A binder for this site has to handle charge and shape together. The target, an Xcc1710-like domain-containing protein from unclassified Gammaproteobacteria, presents acidic side chains (D44, E48, D52, E56) mixed with arginines (R49, R54), exposed backbone and a few nonpolar spots (P46, P126, V128). Burying polar groups costs them their water, so they need suitable partners in return.

Target sequence: MKIDIDYNPKGYNKIQGYSAGKIIIAGRDYTSSLILMRSSLISDWPPERHTDMRSEHFSLFLELKPEVLLIGTGRKLEFLNQEITLPLQRASIGCEVMDTGAACRTYNYLVDEGRDVAAALLMIEPSVI

Starting antibody Fv: VH: EVQLVESGGGLVQPKGSLKLSCAASGFTFSLYAMNWVRQAPGKGLEWVARISYDNGDIVTYYADSVKDRFTISRDDSQSMLYLQMNNLKTEDTAMYYCVRQRFKYWGQGTSVTVSS VL: DIQMTQSPASLSASVGETVTITCRASGNILIYVAWFQQKQGKSPQLLVYNAEYLADGVPSRFSGSGSGTQYSLKINSLQPEDFGSYYCQHQYNDPLTFGGGTKLEIK

Backbone model:
Amino acid sequence: MKIDIDYNPKGYNKIQGYSAGKIIIAGRDYTSSLILMRSSLISDWPPERHTDMRSEHFSLFLELKPEVLLIGTGRKLEFLNQEITLPLQRASIGCEVMDTGAACRTYNYLVDEGRDVAAALLMIEPSVI
Amino acid sequence: EVQLVESGGGLVQPKGSLKLSCAASGFTFSLYAMNWVRQAPGKGLEWVARISYDNGDIVTYYADSVKDRFTISRDDSQSMLYLQMNNLKTEDTAMYYCVRQRFKYWGQGTSVTVSS
Amino acid sequence: DIQMTQSPASLSASVGETVTITCRASGNILIYVAWFQQKQGKSPQLLVYNAEYLADGVPSRFSGSGSGTQYSLKINSLQPEDFGSYYCQHQYNDPLTFGGGTKLEIK
Repeated sequence: MKIDIDYNPKGYNKIQGYSAGKIIIAGRDYTSSLILMRSSLISDWPPERHTDMRSEHFSLFLELKPEVLLIGTGRKLEFLNQEITLPLQRASIGCEVMDTGAACRTYNYLVDEGRDVAAALLMIEPSVI
Repeated sequence: EVQLVESGGGLVQPKGSLKLSCAASGFTFSLYAMNWVRQAPGKGLEWVARISYDNGDIVTYYADSVKDRFTISRDDSQSMLYLQMNNLKTEDTAMYYCVRQRFKYWGQGTSVTVSS
Repeated sequence: DIQMTQSPASLSASVGETVTITCRASGNILIYVAWFQQKQGKSPQLLVYNAEYLADGVPSRFSGSGSGTQYSLKINSLQPEDFGSYYCQHQYNDPLTFGGGTKLEIK
């Protein structure tokens, strides 16, 4: 997988905030889908909507083997085809699908408890005003 | 390093056909949606086509100006993007660019001239 | 289909001036706007994405703004390397249409 990776050598990653179109980590704004782990971050993760997701987008977790993977589907919880996450379940990786806001909050809670958690996050879509 | 290299351009008569190719390297090609963008001489940029996946199935989108004449396709095993252009018109004369999802990475382009 | 109306079509300015290029979308595109610079004979280069975020390596004298249907690219303190063509593009839904472009020339 050849995606840009940011490492956090000073500690573990926490999400400092989120809003429509933005997630703030370590003082930096991220505006595209991303994967977040305790000590690393992959920016510009290719899926932009839940319907873009395929099992290939999650294959890196078969090597990284987090205890839990949180999948944030954007503004609302969206259902994922069971085939997308089945390889992870077979590798004993817990998968939880939720809206991105919930994923951000759950990630912070689990990482603070010392859990080996990863989050794959779509951005919260801006609302029409 | 991400690289996109187009080929297959050339001179073709109206109503003719041409197939463009784009060789991708430096990234996992199958994970990304891909686009073709063109630019007629002295004119602006025109998006032509996009190929992506929707719920695991290939989906394609086209500009109205090329719909039913052009076909975008991909070969993920060879990291190749294609544009089959049929029933060519003089207004299809342009530089054609291969462009990755999010439009950060562009090829150098391949030139197509349709001359009556 | 959403159309992007870009203005002005051409612009003459001196080094050190500030210029603004605008795009109007025919429907709400929810900040999904990119801006590109193209120098003669070269491929376009991404400057701004999601209306206001600079692509890597883009100087801070460039800024993007806007929401809804109105978007702008501002270039503060023009430099000689900034002359060329500029394009907006919406990335909200297909087709991913470009604006007509702005040719920025040295006065």

H: and L: mark the antibody's heavy and light chains, and unprefixed residues belong to the target. Numbering is sequential along each chain. All structures and outcomes here were predicted by computer, not measured.

The first design, H:D54S+H:I58P, changed two CDR-H2 residues: an aspartate that grazed T51 and an isoleucine with no consistent target contact. Predicted affinity rose, and this became the baseline. The serine still only grazed T51 and the proline found no partner, although L:Y53 gained a hydrogen bond to D29. The local contacts did not explain the gain.

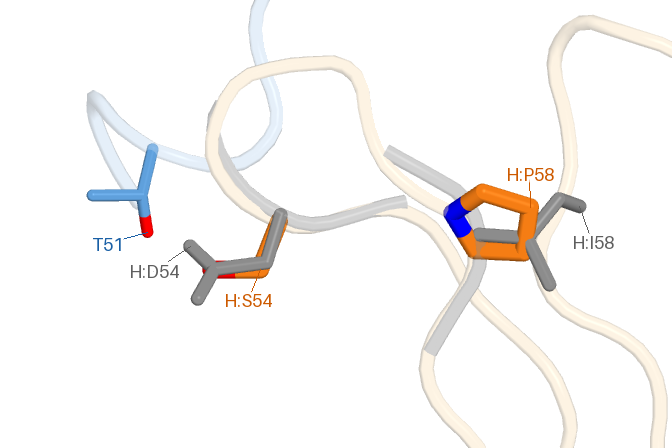
H:D54S+H:I58P near T51, with old side chains in gray, new ones in orange and target residues in blue. Only one of the repeated predictions is pictured each time, with dashes for its possible hydrogen bonds; the description keeps to bonds found in a majority of the models.

Next came H:N55D+H:R102M. H:N55, in CDR-H2, lay against T51 and shared a backbone-to-backbone hydrogen bond with it. H:R102, in CDR-H3, paired with E48 and hydrogen-bonded to the backbone of D44 and W45. The design scored far below the baseline, with no reliable binding pose. Methionine cannot replace arginine's charge or hydrogen bonds, but either mutation could have been responsible.

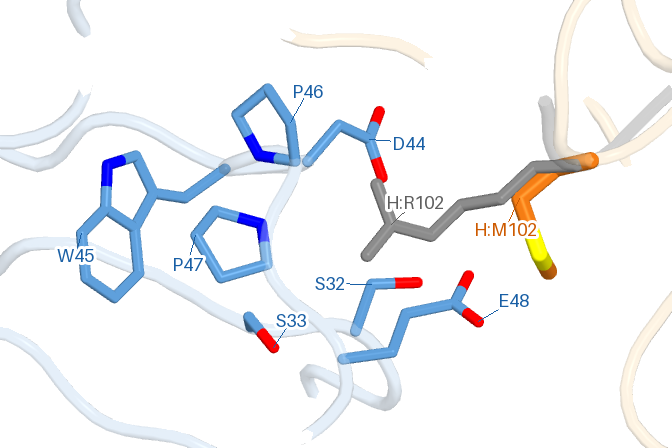
H:R102M overlaid on the baseline pose, with D44, W45, P46 and E48.

H:Y32Q+L:I31L replaced a CDR-H1 tyrosine resting on P46 and a CDR-L1 isoleucine that brushed P126. Predicted affinity fell sharply, and the complex could not be modelled with confidence. Aromatic rings stack well on proline, so losing the tyrosine was a plausible cause, though it was not tested alone.

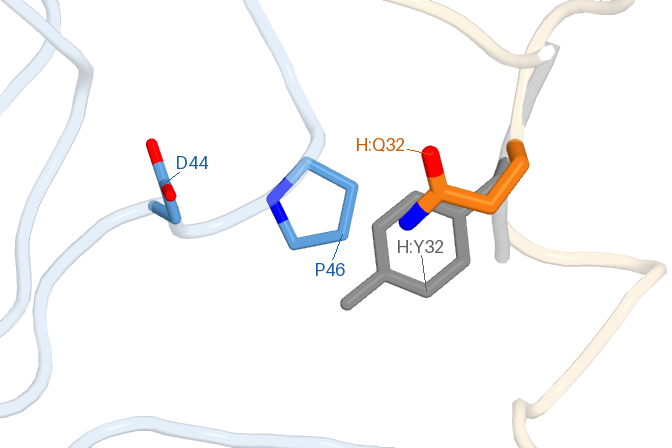
H:Y32Q beside D44 and P46.

H:N55M changed only the asparagine nestled against T51. It scored far below the baseline and gave no dependable pose. Methionine has the same backbone groups, which suggested that asparagine's compact, polar side chain helped the loop sit where its backbone could meet the target's.

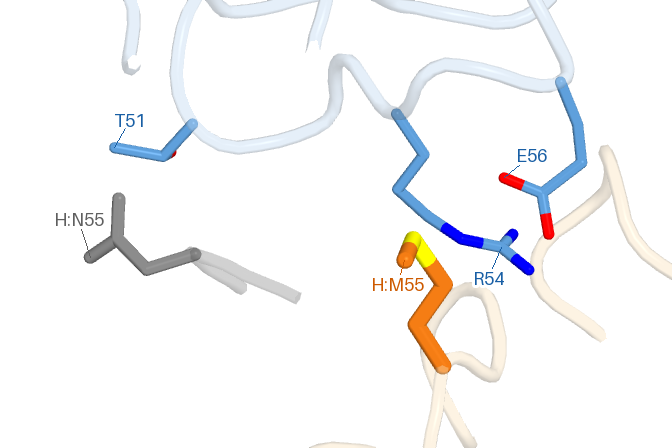
H:N55M overlaid on the baseline pose, with T51, R54 and E56.

H:S54D+L:L30D put aspartates in place of the serine skimming T51 and a CDR-L1 leucine packed against P126 and V128. The result was a steep fall in predicted affinity, with the pose left uncertain. Since the starting antibody had accommodated H:D54, the likelier problem was a charge at L:30, facing a nonpolar patch.

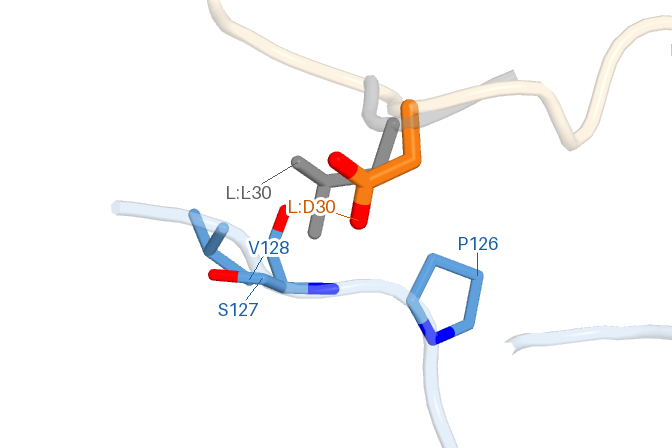
L:L30D beside P126, S127 and V128.

In CDR-H2, H:Y53I+H:S54A removed a tyrosine lying against R54 and the neighboring serine at the edge of T51. This pair scored far below the baseline, and no convincing pose emerged. A flat ring can lie along an arginine as branched isoleucine cannot, which may account for the loss, though the alanine could have contributed.

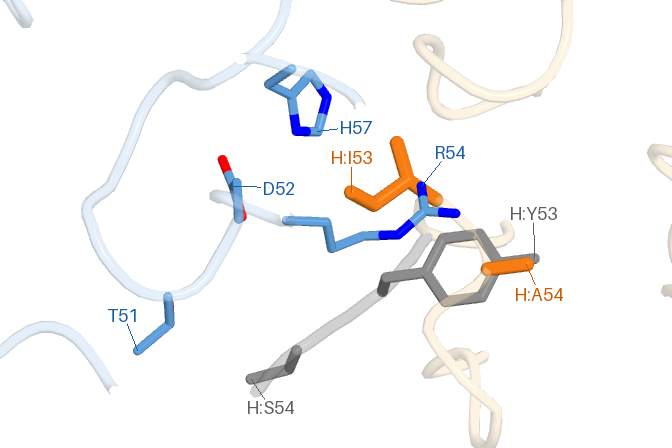
H:Y53I+H:S54A overlaid on the baseline pose, with T51, D52, R54 and H57.

H:T28S+L:L30S trimmed a CDR-H1 threonine that brushed M1 and the leucine on P126 and V128. Predicted affinity rose, and both serines were carried forward. H:S28 lightly touched M1 and K2, while L:S30 skimmed P126, S127 and V128. Meanwhile, L:N28 and L:Y92 settled against V128. A small, neutral residue at L:30 may have let its neighbors approach, although the two mutations were not separated.

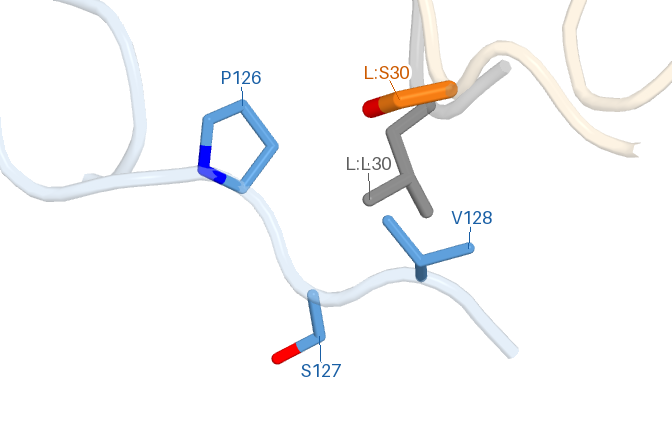
L:L30S beside P126, S127 and V128.

H:A33K lengthened a CDR-H1 alanine that had no regular contact with the target. It scored above the baseline and joined it. The lysine formed salt bridges with both E48 and D52. With only one mutation involved, the inference was straightforward: a long, positive side chain reached two carboxylates that alanine could not.

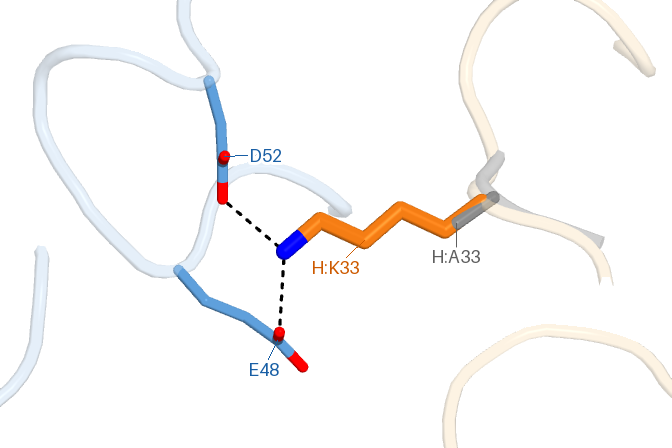
H:A33K with E48 and D52.

H:S54G+L:S30L changed two lightly engaged serines, one near T51 and the other along P126 to V128. Predicted affinity fell. The glycine still grazed T51, but the restored leucine only brushed E125. H:K33, H:Q101 and H:F103 picked up contacts with the target's tail at V128 and I129, while the salt bridges from H:K33 to E48 and H:R100 to D44 disappeared, as did H:Q101's hydrogen bond to E48. The tail contacts apparently did not repay those losses.

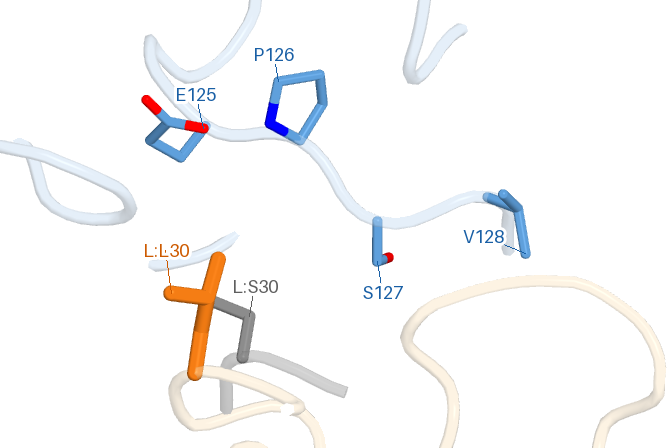
L:S30L with E125, P126, S127 and V128.

H:G26R placed an arginine in CDR-H1 where glycine had made no lasting target contact. Predicted affinity was essentially unchanged, and the baseline stayed. The arginine found no partner either, suggesting that added positive charge needed an acid within reach to be useful.

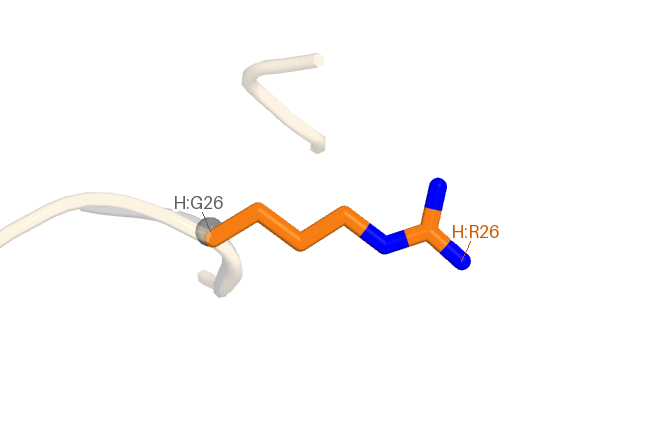
H:G26R, with no target residue close enough to draw.

H:R102Q altered the arginine that by then formed salt bridges with D44 and E48 and hydrogen-bonded to the backbone of D44 and W45. It scored far below the baseline. Glutamine only grazed S32, D44 and E48, and the neighboring links from H:R100 to D44 and H:Q101 to E48 were lost too. Polarity alone seemed insufficient: arginine's reach and charge probably held this stretch of CDR-H3 in place.

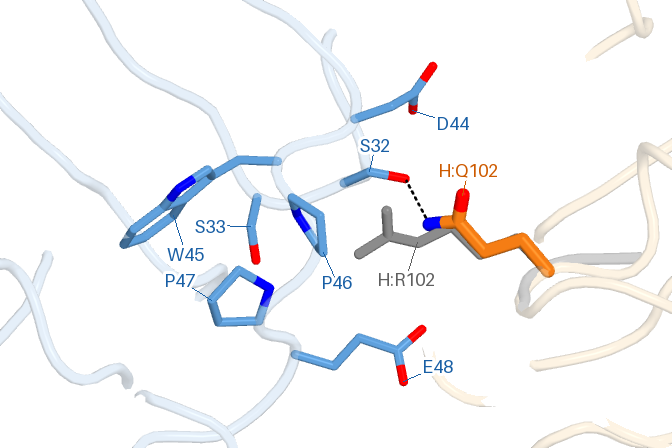
H:R102Q with S32, D44, W45, P46 and E48.

H:S54I+H:Q101P replaced the serine near T51 and a CDR-H3 glutamine that hydrogen-bonded to E48 and the backbone of P46. Predicted affinity fell a long way, and no trustworthy pose was found. Proline cannot donate hydrogen bonds and restricts the backbone, making it the likelier cause, though a bulky isoleucine at H:54 could also have hurt.

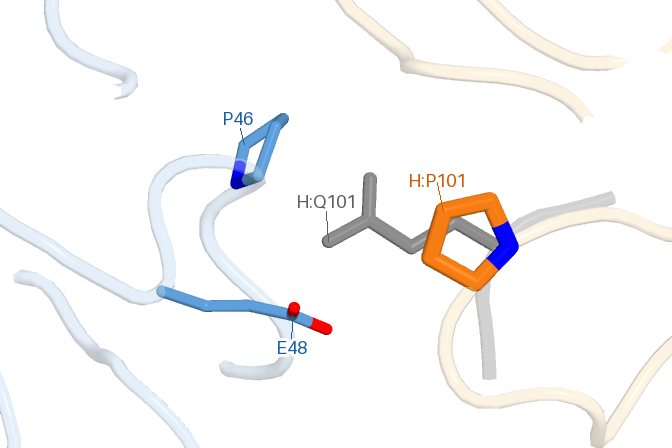
H:Q101P beside P46 and E48.

H:S28T+H:S54D restored two starting residues, replacing one serine with no persistent contact and another that skimmed T51. The design scored about level with the baseline and was not kept. The threonine brushed K2, the aspartate brushed T51, and L:N50 gained a hydrogen bond to the backbone of T31. This hinted that the earlier gains owed more to H:I58P and L:L30S than to these two serines.

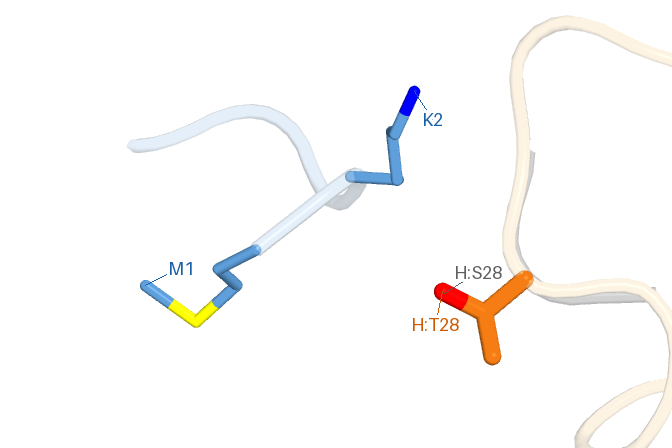
H:S28T near M1 and K2.

H:N55D+H:G56D introduced adjacent acids in place of the asparagine bonded to T51 and a glycine just touching R54. Predicted affinity fell steeply. H:D55 formed a salt bridge with R54 but gave up the T51 contacts, and H:D56 had no steady partner. H:Y53 gained packing against D52 and H57, while H:S30 lost its backbone hydrogen bond to R54. The new ion pair apparently could not compensate for a rearranged interface.

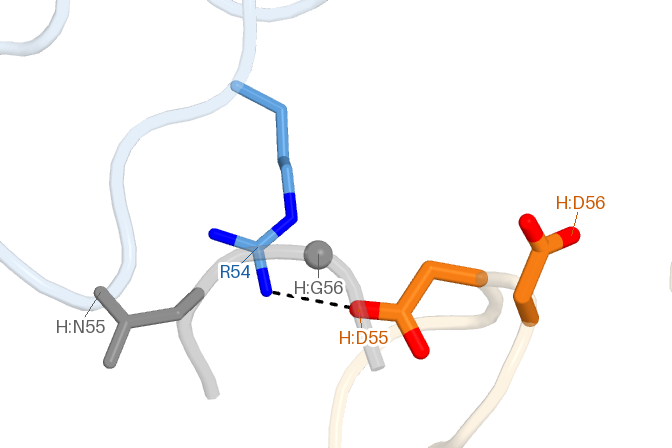
H:N55D+H:G56D near R54, with the baseline antibody overlaid on the variant's pose.

H:Y32W+L:P95I exchanged the tyrosine on P46 and a CDR-L3 proline with no stable target contact. The pair scored above the baseline and was kept. Tryptophan covered D44 as well as P46, while the isoleucine stayed off the target. H:R102 shifted a hydrogen bond from the backbone of D44 to that of P46, L:S30 packed against P126, L:N93 met R49, and L:Y92 left V128. The broader ring plausibly helped, but removing the proline may also have repositioned CDR-L3.

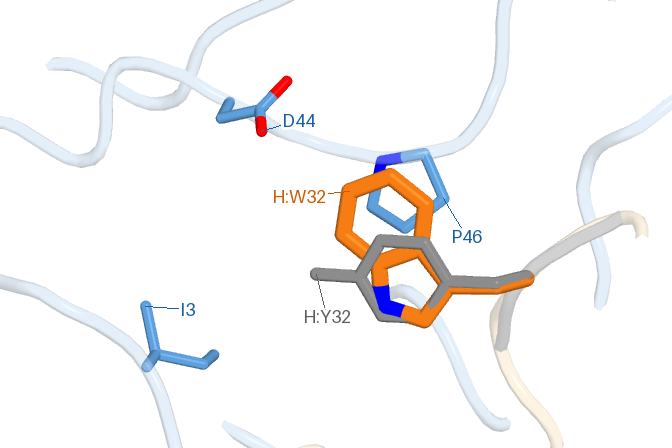
H:Y32W with I3, D44 and P46.

That design was the best overall, with predicted affinity far above the start and a confidently modelled interface. It carried H:T28S+H:Y32W+H:A33K+H:D54S+H:I58P+L:L30S+L:P95I.

Final sequence: VH: EVQLVESGGGLVQPKGSLKLSCAASGFSFSLWKMNWVRQAPGKGLEWVARISYSNGDPVTYYADSVKDRFTISRDDSQSMLYLQMNNLKTEDTAMYYCVRQRFKYWGQGTSVTVSS VL: DIQMTQSPASLSASVGETVTITCRASGNISIYVAWFQQKQGKSPQLLVYNAEYLADGVPSRFSGSGSGTQYSLKINSLQPEDFGSYYCQHQYNDILTFGGGTKLEIK

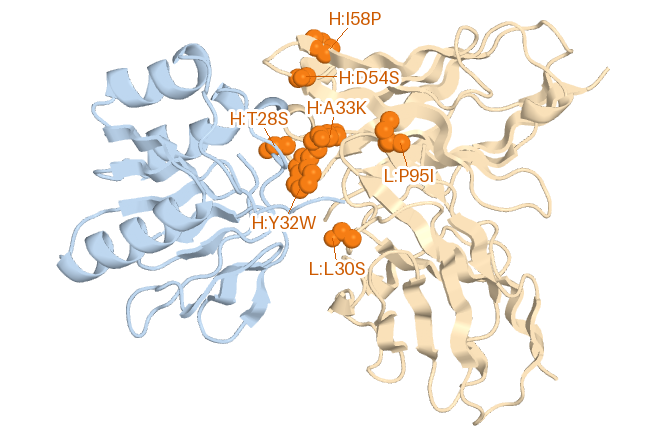
The final complex, with the target in pale blue, the antibody in pale orange and mutated side chains as orange spheres.

The predictions favored long, positive side chains aimed at the acidic cluster: H:R102 on D44 and E48, H:R100 on D44, and H:K33 on E48 and D52, despite its proximity to R49. H:Q101 added hydrogen bonds to E48 and the backbone of P46. Around this core, they favored aromatic rings at H:32 over P46 and at H:53 against R54, and a compact, neutral asparagine at H:55 beside T51. The evidence was most direct for H:K33, H:N55 and H:R102, each tested by a single mutation.

Supporting contacts, never varied directly, came from H:L31 on E56 and H57, L:Y32 on P126, L:Y53 on D29 and T31, and L:D94 paired with R49. Small, neutral serine appeared to suit L:30. The changes to avoid were those that removed the charge at H:102, stripped the aromatic rings, put an acid against P126 and V128, or disturbed the polar contacts at H:55 and H:101, even in exchange for a new salt bridge.